# A nanobody against an antibiotic biosynthesis monooxygenase

We start with a nanobody that lies across a helical surface of its target and reaches in toward the strands with its CDR3 loop. The target is an antibiotic biosynthesis monooxygenase from Gammaproteobacteria. All the structures and binding outcomes here are computed, and none comes from a measurement.

The target sequence: MMISVFAVMIAKAGKKQQVLEIARANLNTVRAEQGCHEYRLVEDASDAGAFQKKLGEESFAFIEQWESMVALEAHLTTPHMQAYAKNTKDLLEDSAIYVMQSAD

The starting nanobody: QVQLQESGGGLVQAGGSLRLSCAASGSGFSLYNMGWYRQAPGKQRELVAVITFEGTDYADSVKGRFTISRDNAKNTVYLQMDSLRPEDTAVYYCNAEFHAYFTASYWGQGTQVTVSS

Numbering runs sequentially along each chain and follows no antibody scheme. In the nanobody's CDR1, Leu31 rests against the target's Glu73 and Leu76, while Asn33 hydrogen-bonds to target Gln82. Phe53 in CDR2 lies over target Thr77 and Gln82. CDR3 contributes the stretch from His99 to Thr103, with Tyr101 and Phe102 reaching the target's strands.

We compare each mutant with the baseline, meaning the best design so far, beginning with this one.

## CDR1, CDR2 and the reach of CDR3

Our first mutation, L31H in CDR1, is predicted to be harmful. Leucine sits against the target's helical Glu73 and Leu76, and with histidine the nanobody cannot be placed reliably. A polar ring may be a poorer partner for Leu76 than a hydrocarbon side chain. We keep leucine.

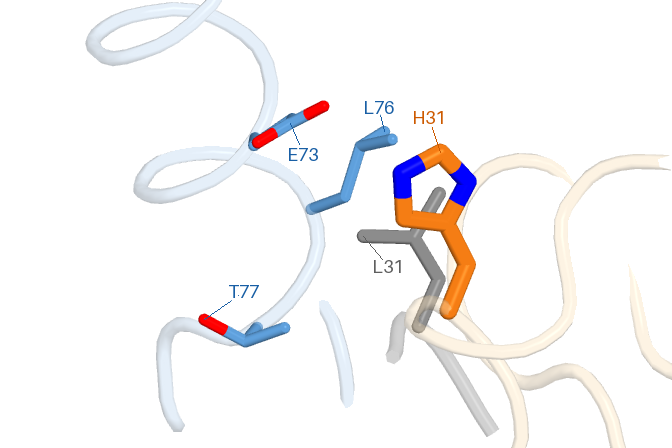
L31H beside target Glu73, Leu76 and Thr77, with the old side chain in gray, the new one in orange and target residues in blue. Dashes in these pictures mark polar contacts in a single prediction; a bond that most other predictions lack is treated as absent in the text.

Next we pair F53Y in CDR2 with F102L in CDR3, and predicted binding is greatly reduced. Phe53 covers target Thr77 and Gln82, while Phe102 meets target Ile97. One site gains a hydroxyl and the other loses its ring, but the mutant's position is uncertain, and this pair alone cannot tell us which change matters.

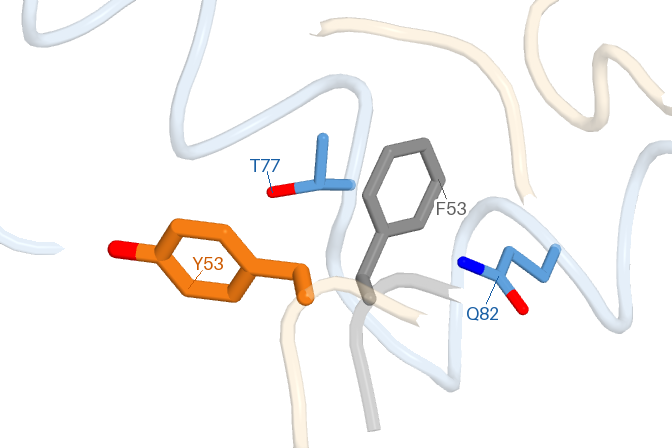
F53Y with target Thr77 and Gln82.

Y101M, in the middle of CDR3, is predicted to be very harmful. Tyrosine does two jobs here: its ring fits among target Ala7, Met9, Leu76 and Ile97, and its hydroxyl hydrogen-bonds to target Glu64. The methionine mutant has no dependable arrangement to inspect. We can infer that being hydrophobic is not enough, since methionine offers neither a flat ring nor a hydrogen-bond donor.

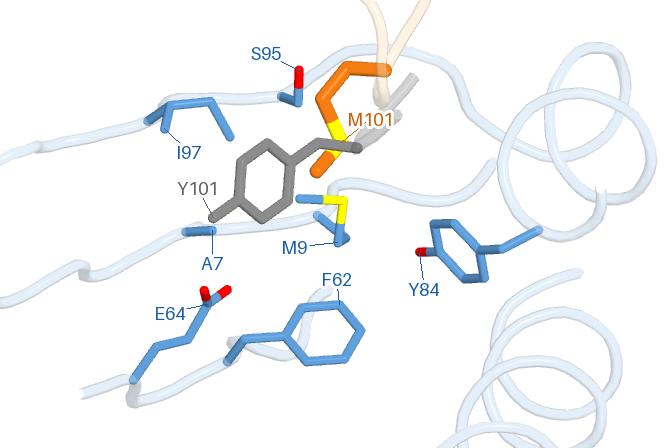
Y101M among target Ala7, Met9, Phe62, Glu64 and Ile97.

At the same position, Y101W improves predicted binding. Tryptophan keeps tyrosine's partners, including the hydrogen bond to Glu64, and also reaches the target's Val5 and Phe62 in the strands and Leu72 in a helix. Its backbone adds a hydrogen bond to target Tyr84. The larger ring system seems to fill the pocket more completely while its NH still serves the glutamate. Trp101 goes into the baseline.

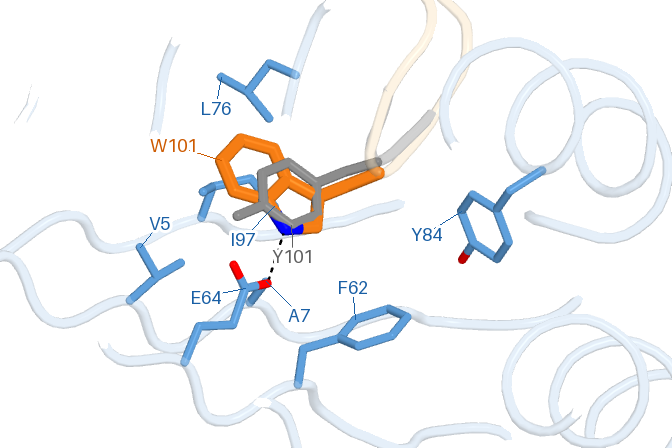
Y101W among target Val5, Ala7, Phe62, Glu64, Leu76, Tyr84 and Ile97.

## The pocket and the helices around it

Now take L31Y in CDR1 together with A100L in CDR3: predicted binding is sharply reduced. Both original side chains lean on target Leu76, with Leu31 also touching target Glu73. Enlarging both may crowd that helix, although the mutant's placement is too uncertain to show this. Neither mutation is kept.

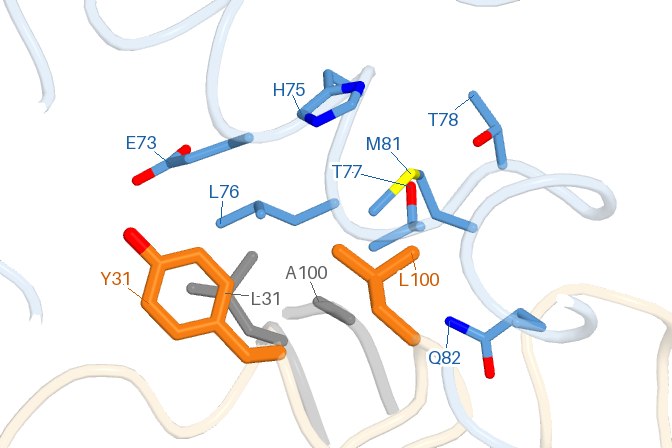
L31Y and A100L laid onto the earlier design's pose, near target Glu73, Leu76, Thr77, Met81 and Gln82.

Back in CDR3, W101I is predicted to do serious harm. Tryptophan spans the pocket from the target's strands to its helices, and with isoleucine no clear binding mode emerges. This short, branched side chain probably leaves space unfilled and, like methionine, it cannot donate a hydrogen bond to target Glu64.

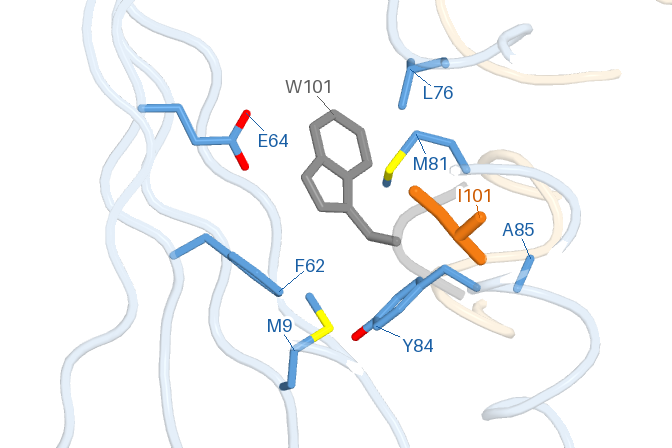
W101I with target Met9, Phe62, Glu64, Leu76 and Tyr84.

What about E54G in CDR2? Predicted binding is greatly reduced. Glu54 only grazes target Pro79, yet the glycine mutant cannot be positioned with any certainty, so the contacts do not explain the loss. One possibility is that the glutamate helps maintain the loop shape that presents its neighbor, Phe53.

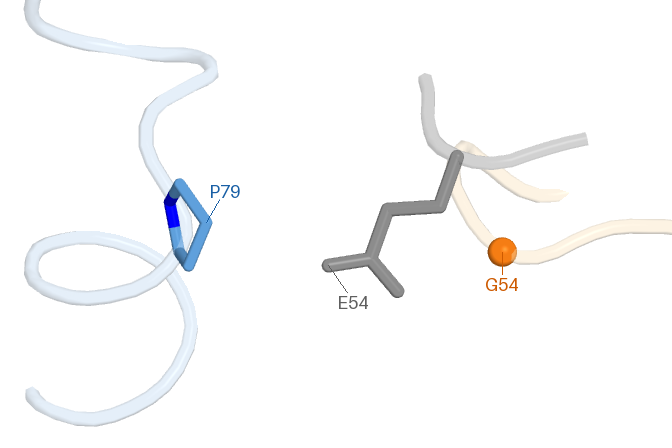
E54G next to target Pro79.

Combining F53K in CDR2 with H99F in CDR3 is predicted to be strongly harmful. In the baseline, Phe53 lies on target Thr77 and Gln82, while His99 touches target Gln82 and Ala85 and hydrogen-bonds to Gln82 through its backbone. We have no trustworthy view of the new contacts. Trading one ring for a flexible charge and making the other larger and nonpolar could disturb the fit around Gln82, but we cannot separate the effects.

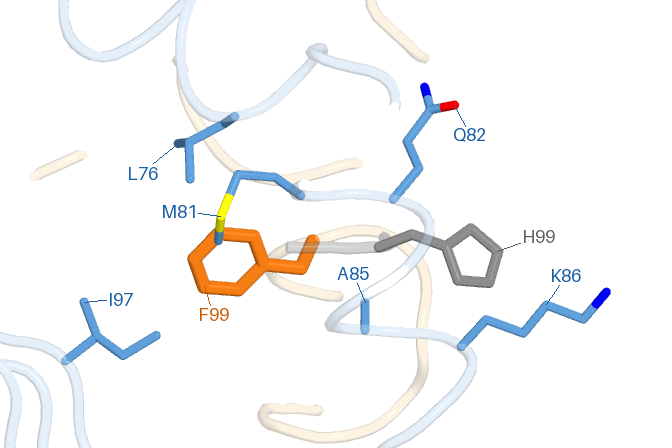
H99F near target Leu76, Met81, Gln82, Ala85 and Lys86.

## The flanks of the interface

With F102R in CDR3, we see a large reduction in predicted binding. Phenylalanine makes a hydrophobic contact with Ile97 on a target strand, and the arginine mutant has no well-defined position. A charged group is probably ill suited to that nonpolar spot.

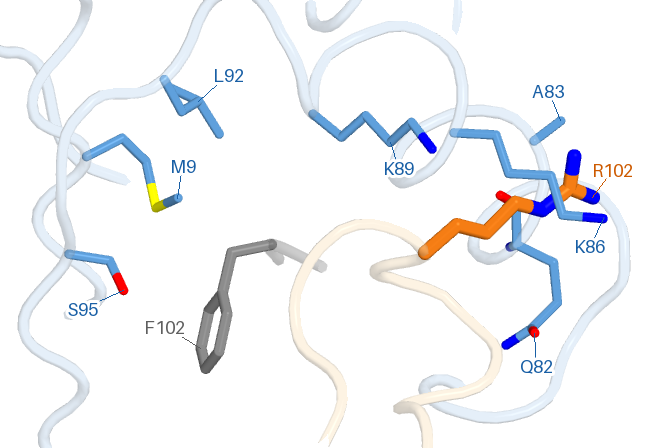
F102R laid onto the earlier design's pose, with target Met9, Gln82, Lys86, Lys89, Leu92 and Ser95.

The next mutant carries G28R in CDR1 and T103S in CDR3, a pair predicted to be helpful. Gly28 has no consistent contact with the target, whereas Arg28 lies along target Met69 and Glu73 and forms a salt bridge with the glutamate. Ser103 preserves threonine's hydrogen bond to the backbone of target Ala85 but gives up the contact with target Lys89. The salt bridge is an attractive explanation, though neither mutation is tested alone, so the credit belongs to the pair. Both join Trp101 in the baseline.

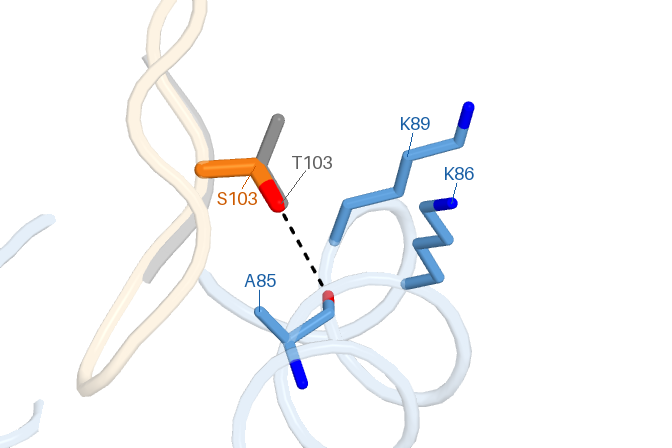
T103S with target Ala85, Lys86 and Lys89.

From there, E54I in CDR2 plus S103D in CDR3 greatly reduces predicted binding. We are replacing a glutamate that brushes target Pro79 and a serine that bonds to the backbone of target Ala85, and the resulting complex is uncertain. If serine donates its hydrogen bond to the backbone carbonyl, a charged aspartate could not take over. The CDR2 change may be costly too, as glycine is at that position.

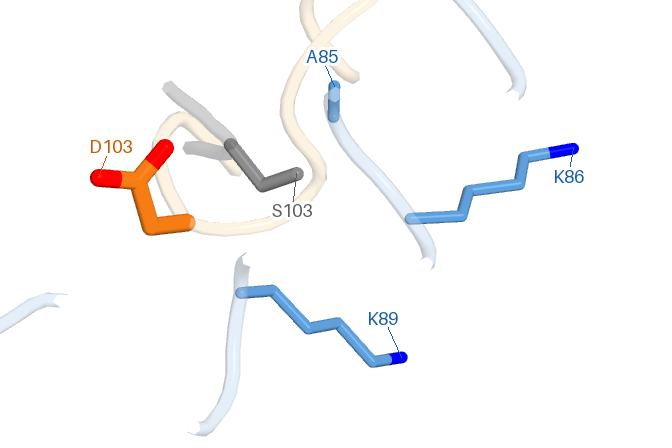
S103D laid onto the earlier design's pose, beside target Ala85, Lys86 and Lys89.

H99V and S103E, both in CDR3, are together predicted to be very harmful. In this baseline His99 lies along target Gln82, Ala85 and Lys86, with Ser103 bonded to the same helical stretch. No reliable placement emerges for the mutant. Valine may cover less of the helix, and glutamate lacks serine's hydroxyl. Notice that despite the target lysines nearby, neither mutant with an acid at position 103 is favored.

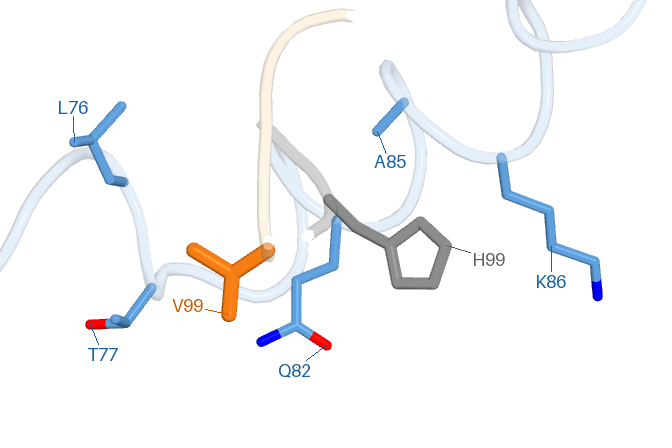
H99V with target Leu76, Thr77, Gln82, Ala85 and Lys86.

## The aromatic side chains of CDR2 and CDR3

The single CDR3 mutation F102M reduces predicted binding. Methionine leaves phenylalanine's partner, target Ile97, and settles against target Leu92, Glu93, Asp94 and Ser95. The nanobody's His99 also loses touch with target Lys86. It appears that a flexible chain on this more polar stretch does not make up for a ring against isoleucine, so touching more residues need not mean a better fit.

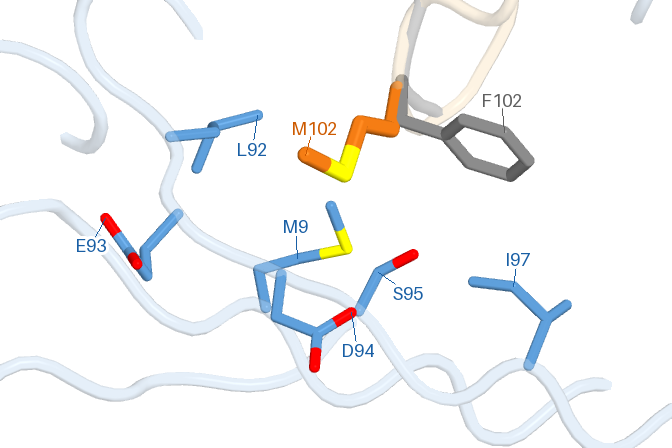
F102M with target Met9, Leu92, Glu93, Asp94, Ser95 and Ile97.

When F53R in CDR2 accompanies W101Y in CDR3, predicted binding is much reduced. Arg53 still touches target Thr77 and adds a hydrogen bond to it, but loses phenylalanine's contact with target Gln82. Tyr101 keeps the bond to target Glu64 while giving up target Val5, Phe62 and Leu72 and the backbone bond to Tyr84. Elsewhere, the nanobody's Glu54 sits more firmly against target Pro79, and its His99 loses target Ala85. Undoing the tryptophan probably accounts for some of the loss, and arginine's share is unknown.

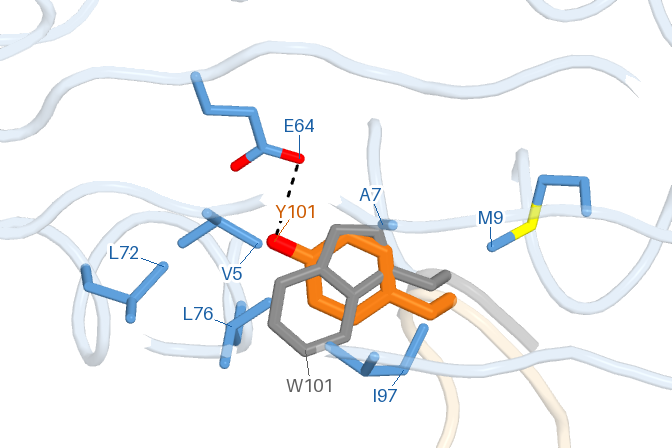
W101Y among target Val5, Ala7, Met9, Glu64, Leu72, Leu76 and Ile97.

For F53W in CDR2 with A100V in CDR3, the prediction is one of severe harm. Phe53 fits against target Thr77 and Gln82, and Ala100 against target Leu76. Both replacements add bulk, and the helical surface may have no room for it. That remains an inference, because the mutant's binding mode is unresolved.

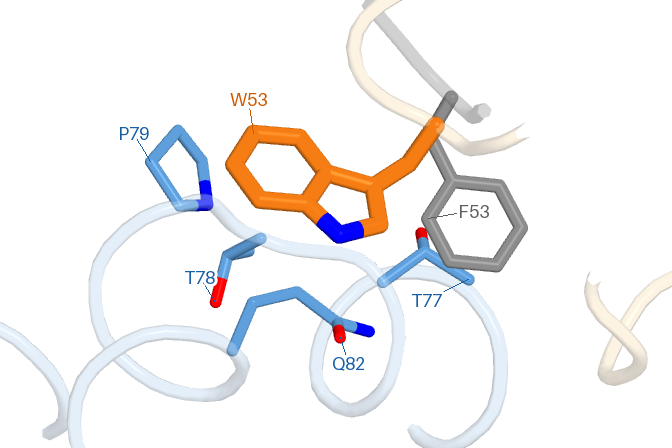
F53W near target Thr77, Thr78, Pro79 and Gln82.

F102L on its own, in CDR3, greatly reduces predicted binding. Leucine loses the contact with target Ile97 and only skims target Met9, Ala85 and Ser95. It is hydrophobic, but seems to lack the reach and flat face of phenylalanine. This mutation could therefore account for the earlier result with F53Y, leaving the effect of that tyrosine open.

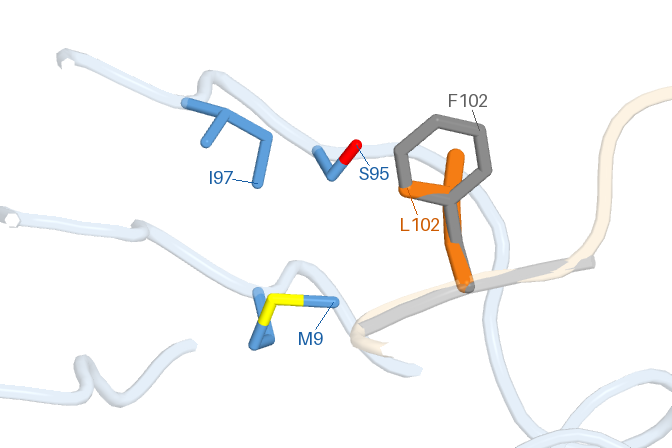
F102L with target Met9, Ser95 and Ile97.

## The interface as a whole

The best design carries G28R, Y101W and T103S. Its predicted binding is greatly improved over the start, and its interface is modelled with confidence.

Its sequence: QVQLQESGGGLVQAGGSLRLSCAASGSRFSLYNMGWYRQAPGKQRELVAVITFEGTDYADSVKGRFTISRDNAKNTVYLQMDSLRPEDTAVYYCNAEFHAWFSASYWGQGTQVTVSS

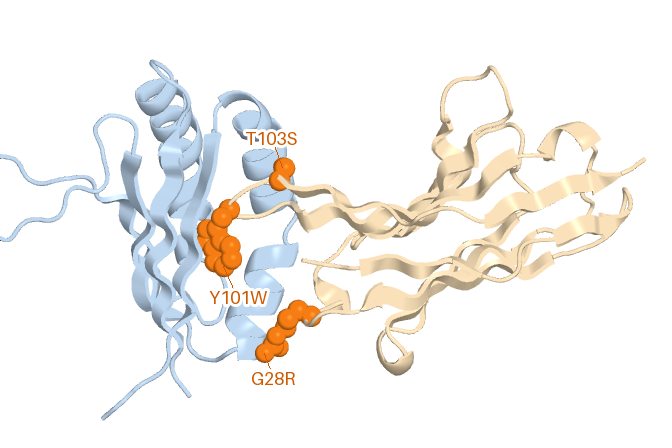
The whole final complex, with the target in pale blue, the nanobody in pale orange and the side chains that differ from the start as orange spheres.

So what does this target want? Above all, the predictions favor a large aromatic side chain at nanobody position 101 that fills the pocket between strands and helices and hydrogen-bonds to target Glu64. Tryptophan does better than tyrosine, while methionine and isoleucine fare badly. Next door, they favor Phe102 against target Ile97 over methionine, and far over leucine or arginine.

Along the helices, the favored nanobody keeps a hydrophobic Leu31 and a small Ala100 against target Leu76, with Asn33, Phe53 and His99 gathered around target Gln82. At the edges it has Arg28 paired with target Glu73 and a small hydroxyl side chain at 103 for the backbone of target Ala85, two choices supported only jointly.

The predictions argue against histidine at nanobody position 31 and against discarding Glu54 just because its contact looks minor. More tentatively, since the evidence comes from paired mutations, they advise against extra bulk at 31, 53 and 100, a positive charge at 53, replacing His99, and an acid at 103.